Designing a nanobody against a bacterial VOC domain protein

The target is a bacterial protein containing a VOC (vicinal oxygen chelate) domain. Its binding site spans several strands and their neighboring loops, mixing hydrophobic and charged side chains.

Target sequence: MEMIPPGRLGWLDLTVDAAPEVRDFYSRVIGWKPEGVEMDGYDDFNMLDDTGEPAAGICHRKGMNAGIPPVWIPYFIVEDIETATKQAVRNGGEEVELRREEDGTLVLSILKDPAGAVFALFQSEEMDDEEDED

Starting nanobody: EVQLVESGGGTVQPGGSLRLSCEVSGTFLSIIRMGWDRQAPGKQRELVATINNRGRIKYADSVKGRFAISRDKDKNTVYLEMNNLKPEDTAVYYCDVKDLRGASLRTYHSWGQGTQVTVSS

This is the structural model for those sequences.
Amino acid sequence: MEMIPPGRLGWLDLTVDAAPEVRDFYSRVIGWKPEGVEMDGYDDFNMLDDTGEPAAGICHRKGMNAGIPPVWIPYFIVEDIETATKQAVRNGGEEVELRREEDGTLVLSILKDPAGAVFALFQSEEMDDEEDED
Amino acid sequence: EVQLVESGGGTVQPGGSLRLSCEVSGTFLSIIRMGWDRQAPGKQRELVATINNRGRIKYADSVKGRFAISRDKDKNTVYLEMNNLKPEDTAVYYCDVKDLRGASLRTYHSWGQGTQVTVSS
């Protein structure tokens, strides 16, 4: 099981009002096959490649996703999401939505850069070998 | 989608030691927390130990100083070393994982089937 290192694209989502129609559009254009993901009374979609691996998500703009801009959002992996989110804001970025666990742990940051482009961050689970050796 | 396999349970005398293992497999993008719960007969399931994706560890008060949680991130495996075991530690021990996967990077919380730990003389 191989982890994607920090600094790489980790995931890709599109959140739109007409999710089933857009799902079918990308299926025809790219050849992705949709797999339903149960939400509260509706499905969002994992879009699978030819090997059956999830390549991207296509989601409805409702529920937890009601405030998400309708653009493709790259999700980048960072070593420390708290630090990276603060750096984004300090350097002219803007928070769109932060998602935290009940214990306060930040798990996902949806942001805009200074040019208004939307991106997101999630934390690498790759814990440093230094913690085990130090 | 995510499978958890516990091992290492068994029967020991008071004061003994056991090492539990849990291997996490399946399709996910990130594990944000791994841990152990336990449930004694007739009792509610209780949290024993967790380790999150920042390396922060939490223990139940009843096991502090006796149990140690650790993680092998290369294999997505979490361990619980249990020392100075007491009859009160008798329970089914469950591995648990929170992970992110798929559309919206939803958080999923999964538990394994459990492994029995019995401390008796």

Residues are numbered sequentially along each chain, without an antibody numbering scheme. All structures and binding changes here are computed predictions, not laboratory measurements. Each round modifies the reference, the best design so far, and since changes come in pairs, their individual effects can only be inferred.

1. The first round combines R54V in CDR2 with S104W in CDR3. The nanobody's Arg54 forms a salt bridge with target Asp80, while its Ser104 hydrogen-bonds to target Asn65 and, through the backbone, Asp13. Predicted affinity falls sharply. No reliable pose emerges, though tryptophan may simply be too large for this polar recess.

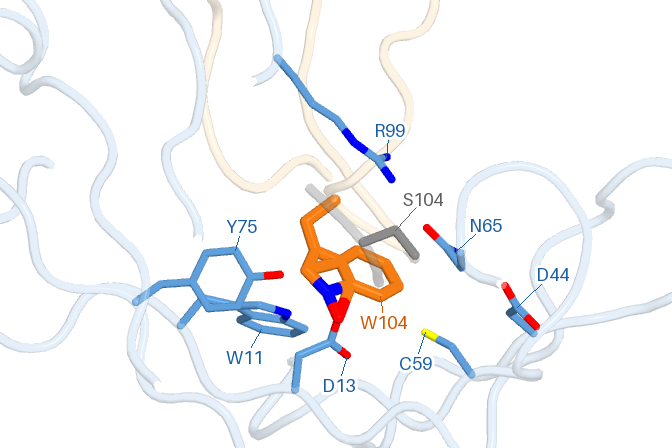
S104W is shown near target Asp13, Asn65 and Tyr75, with the old side chain gray, the new one orange and target residues blue. Dashes in these pictures mark polar contacts in a single prediction; the text follows the consensus of the predictions, so the two can differ.

2. S104G and L105G remove adjacent CDR3 side chains: the hydrogen-bonding serine and a leucine resting on target Trp11, Tyr75 and Phe122. The variant ranks better and becomes the reference. Gly104 keeps the backbone bond to Asp13, both glycines bond to target Arg99, and the nanobody's Leu29 now reaches Tyr75. Glycine's small size and flexibility probably let the backbone settle against these polar partners.

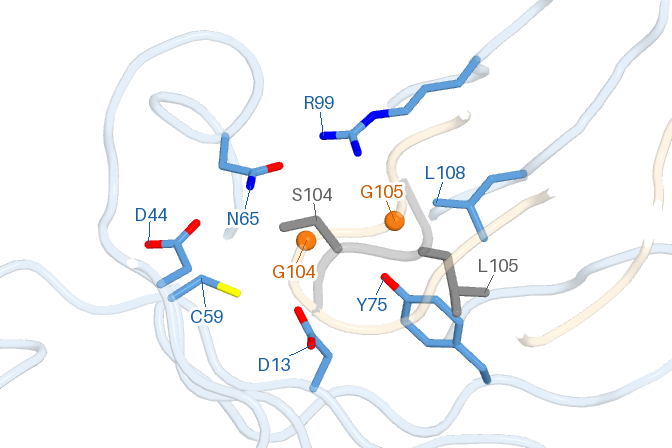
S104G and L105G are shown with target Asp13, Asn65, Tyr75 and Arg99.

3. L100F and G104Q alter CDR3, where Leu100 lies against target Val107 and Phe122, and Gly104 bonds to Asp13 and Arg99. The pair is predicted to diminish binding greatly. The pose shifts, placing Phe100 on target Tyr75 and Leu108, and Gln104 on target Val37 and Met39. The larger side chains apparently find new partners at the expense of the original fit.

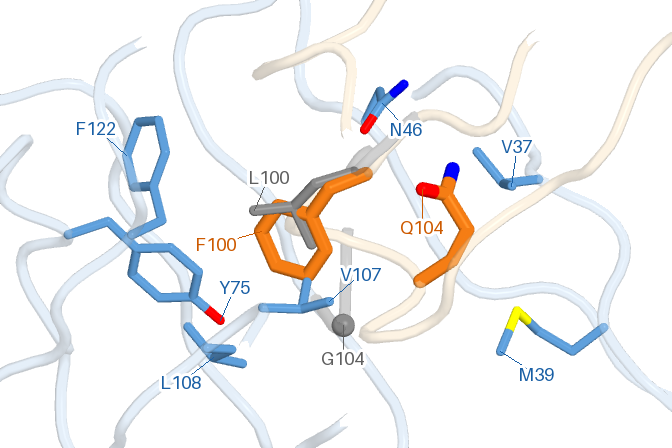
L100F and G104Q are shown with target Val37, Met39, Tyr75 and Leu108.

4. L100Y and G104S replace the same packing leucine and backbone-bonded glycine. This design ranks far worse, with no dependable pose. Serine was accommodated at 104 in the starting design, so the bulky tyrosine is the likelier cause, although serine may behave differently beside Gly105.

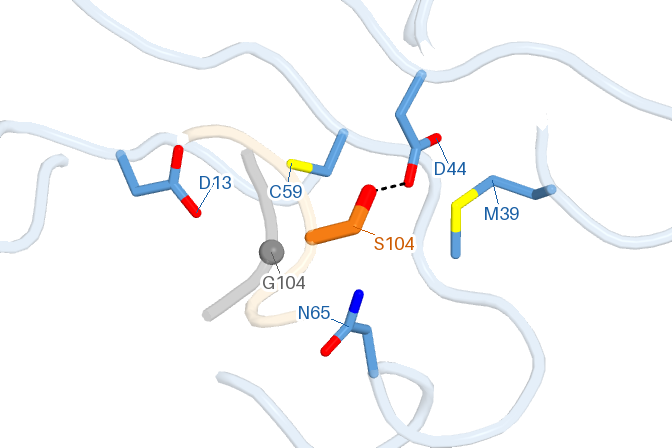
G104S is shown near target Asp13, Asp44 and Asn65.

5. S30R changes a CDR1 serine nestled against target Phe122 and Glu125, while T107V changes a CDR3 threonine that touches and hydrogen-bonds to target Glu101. Predicted affinity falls steeply, and the complex cannot be placed with confidence. Arginine may crowd a close contact, and valine, though shaped like threonine, lacks a hydroxyl to offer the glutamate.

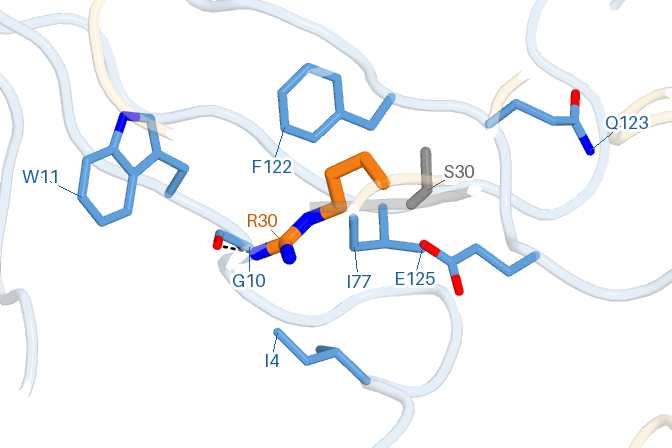
S30R is shown near target Phe122, Gln123 and Glu125.

6. N53S and R54G shorten two CDR2 residues. Asn53 only brushes target Thr105 and Gln123, and Arg54 pairs with Asp80. Predicted affinity is essentially unchanged, and the reference stays. Both replacements merely graze the target around Glu126, suggesting that the Asp80 salt bridge contributes little.

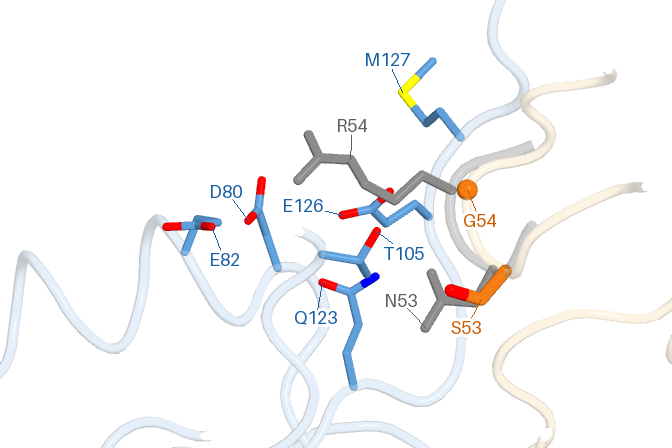
N53S and R54G are shown with target Asp80, Gln123 and Glu126.

7. I57R changes a CDR2 residue that skims Glu131 and Asp132 in the target's acidic tail, and L100S changes the leucine on Val107 and Phe122. The design ranks worse. Arg57 gains a salt bridge to target Asp129 and a backbone bond to Glu133, but Ser100 has no lasting contact, and Gly105 loses its bond to Arg99. Contacts with a probably mobile tail seem a poor exchange for hydrophobic packing.

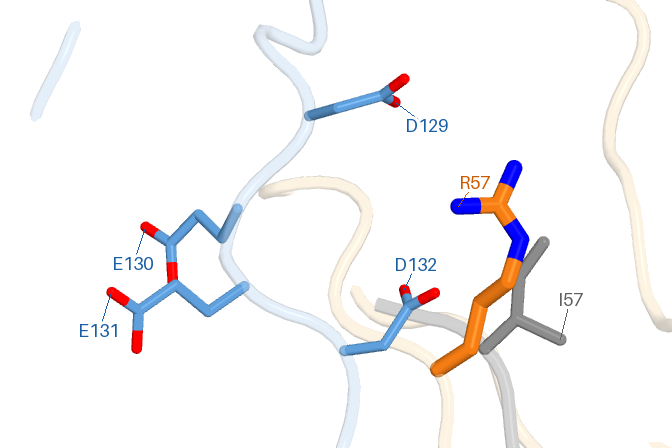
I57R is shown beside target Asp129, Glu131 and Asp132.

8. S30G removes the CDR1 side chain on target Phe122 and Glu125, and N53S again trims the lightly engaged asparagine. A large fall in predicted affinity follows. Ser53 makes a backbone bond with target Glu126, whereas Gly30 leaves Phe122 and scarcely reaches Glu125. Because N53S was tolerated in round 6, the loss of Ser30 is the more plausible explanation.

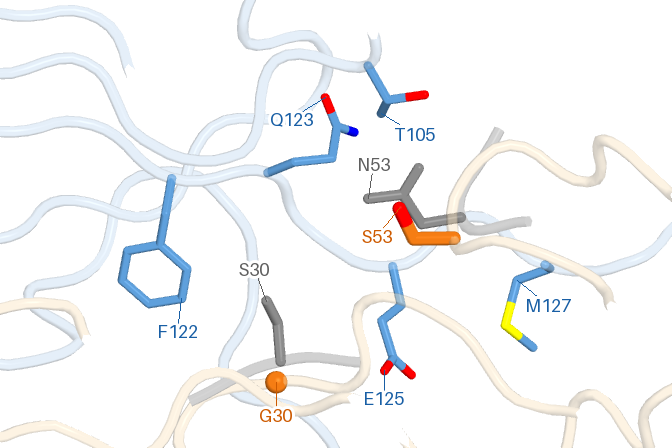
S30G and N53S are shown with target Phe122, Gln123 and Glu125.

9. S30K replaces that same serine beside Phe122, while R56K replaces a CDR2 arginine in faint contact with target Asp132. The variant ranks much worse and yields no trustworthy pose. R56K conserves charge at the periphery, so suspicion falls on position 30, where arginine, glycine and lysine have all accompanied large losses.

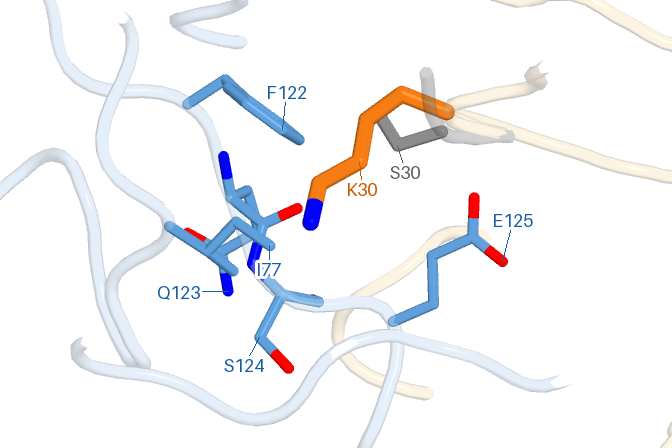
S30K is shown near target Phe122 and Glu125, with the variant laid onto the earlier design's pose.

10. L29F enlarges the CDR1 leucine seated among target Trp11, Tyr75 and Phe122, and N53D adds charge near target Thr105 and Gln123. Together they are predicted to diminish binding severely. Without a credible pose the cause is uncertain: phenylalanine could overfill the aromatic cluster, or the acidic target could repel aspartate.

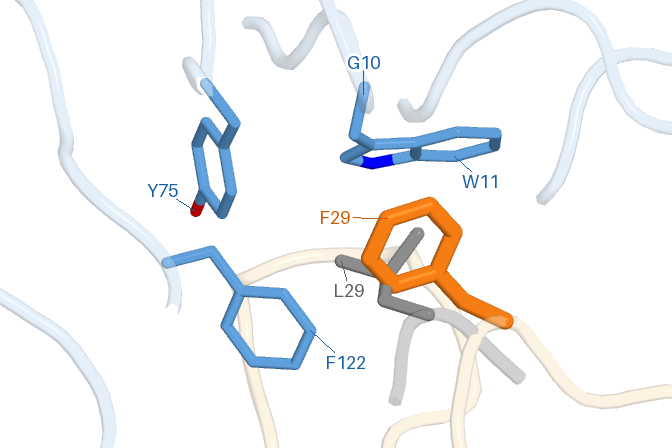
L29F is shown among target Trp11, Tyr75 and Phe122.

11. N52G and R56I alter CDR2, where Asn52 has no persistent target contact and Arg56 just reaches Asp132. Predicted affinity falls. Neither new residue engages the target steadily, and the nanobody's Ser30 and Arg54 even gain contacts with target Gln123. The contacts do not explain this loss.

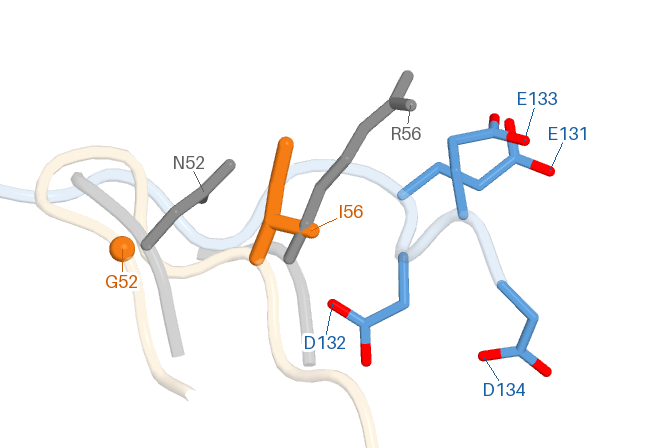
N52G and R56I are shown with target Glu131, Asp132 and Glu133.

12. K98V and R106H replace two basic CDR3 residues. Lys98 forms a salt bridge with target Glu101, and Arg106 lies on target Met39 and Met64. The pair is predicted to boost binding and becomes the reference. Val98 packs against Glu101, while His106 keeps both methionine contacts and adds a hydrogen bond to target Asn65. The nanobody's Ser30 also regains a bond to the Gln123 backbone, present at the start. The compact ring plausibly suits a spot offering both nonpolar surface and a polar partner.

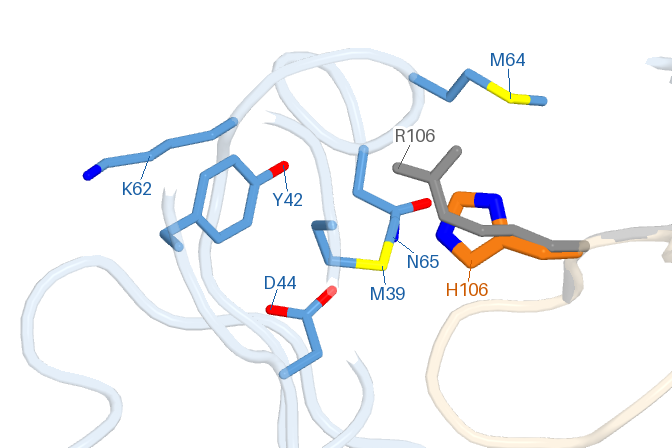
R106H is shown with target Met39, Met64 and Asn65.

13. G102I changes a CDR3 glycine lightly touching target Trp11, Asp13 and Asn46, and T107R replaces the threonine that bonds to target Glu101 and touches Val107. The result ranks far worse. Ile102 packs against target Trp11, Asn46 and Pro54, and Arg107 forms a salt bridge with Glu101. However, the Val107 contact disappears, as do hydrogen bonds from the nanobody's Ser30 and Asn52, suggesting that the added bulk disturbs the wider interface.

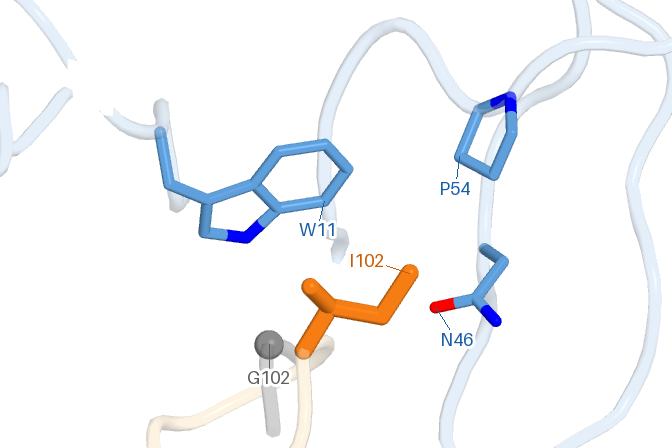
G102I is shown with target Trp11, Asn46 and Pro54.

14. N53I and R54N alter CDR2, where Asn53 grazes target Thr105 and Gln123, and Arg54 contacts target Asp80 and Glu82. Predicted affinity rises, making this the reference. Ile53 packs against Gln123 and Asn54 hydrogen-bonds to it. Engaging this glutamine in both ways appears more useful than keeping the salt bridge.

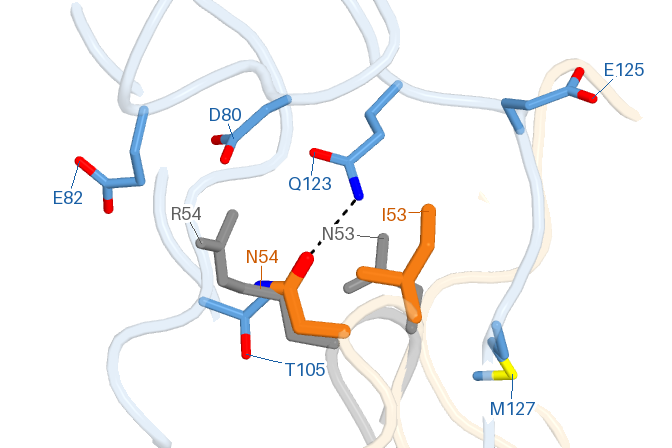
N53I and R54N are shown with target Asp80, Glu82 and Gln123.

15. G55R changes a CDR2 glycine with no regular target contact, and L100I reshapes the leucine on target Val107 and Phe122. The design ranks worse. Arg55 pairs with target Glu131, but Ile100 retains only Val107, and Gly105 loses its bond to Arg99. As in round 7, a salt bridge to the tail seems unable to offset poorer packing at 100.

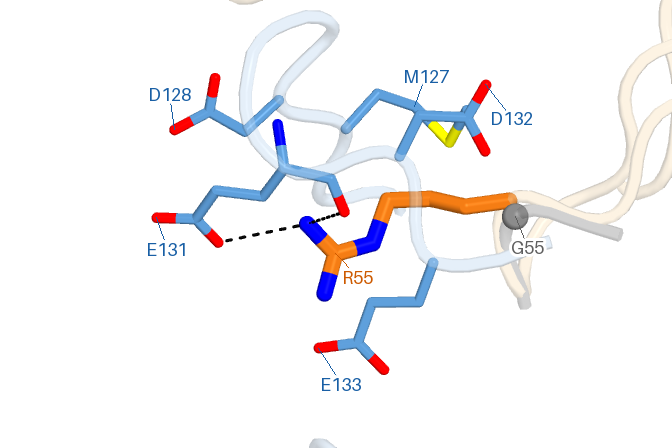
G55R is shown near target Asp128, Glu131 and Asp132.

The best design comes from round 14 and carries N53I, R54N, K98V, S104G, L105G and R106H. It ranks far better than the start, and its interface is predicted with confidence.

Final nanobody: EVQLVESGGGTVQPGGSLRLSCEVSGTFLSIIRMGWDRQAPGKQRELVATININGRIKYADSVKGRFAISRDKDKNTVYLEMNNLKPEDTAVYYCDVVDLRGAGGHTYHSWGQGTQVTVSS

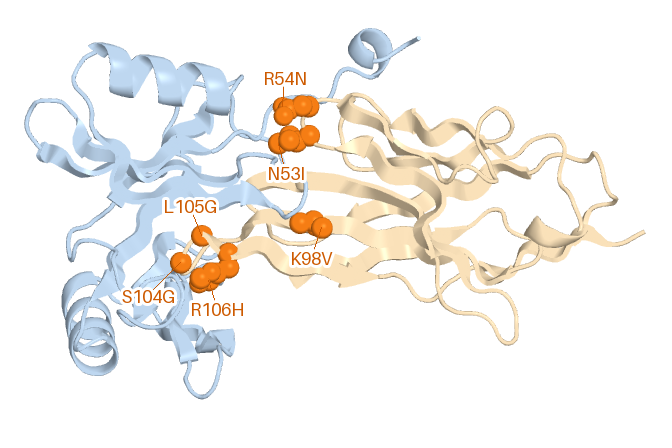
The final complex is shown with the target pale blue, the nanobody pale orange and side chains differing from the start as orange spheres.

For this target, the predictions favor leucines at nanobody positions 29 and 100, covering the hydrophobic surface of target Trp11, Tyr75, Val107 and Phe122. They favor a small polar serine at 30, beside Phe122 and the Gln123 backbone, and glycines at 104 and 105, whose backbones reach target Asp13 and Arg99. Histidine at 106 suits target Met39, Met64 and Asn65. Target Glu101 is served by a threonine hydroxyl at 107, valine packing at 98 and a salt bridge from the nanobody's Arg33, while Gln123 accepts isoleucine at 53 and asparagine at 54. With the caution that no change was tested alone, the predictions discourage aromatic rings at 29 and 100, bulky side chains at 30, 102, 104 and 107, removing the side chain at 30, and trading central packing for salt bridges to the acidic tail.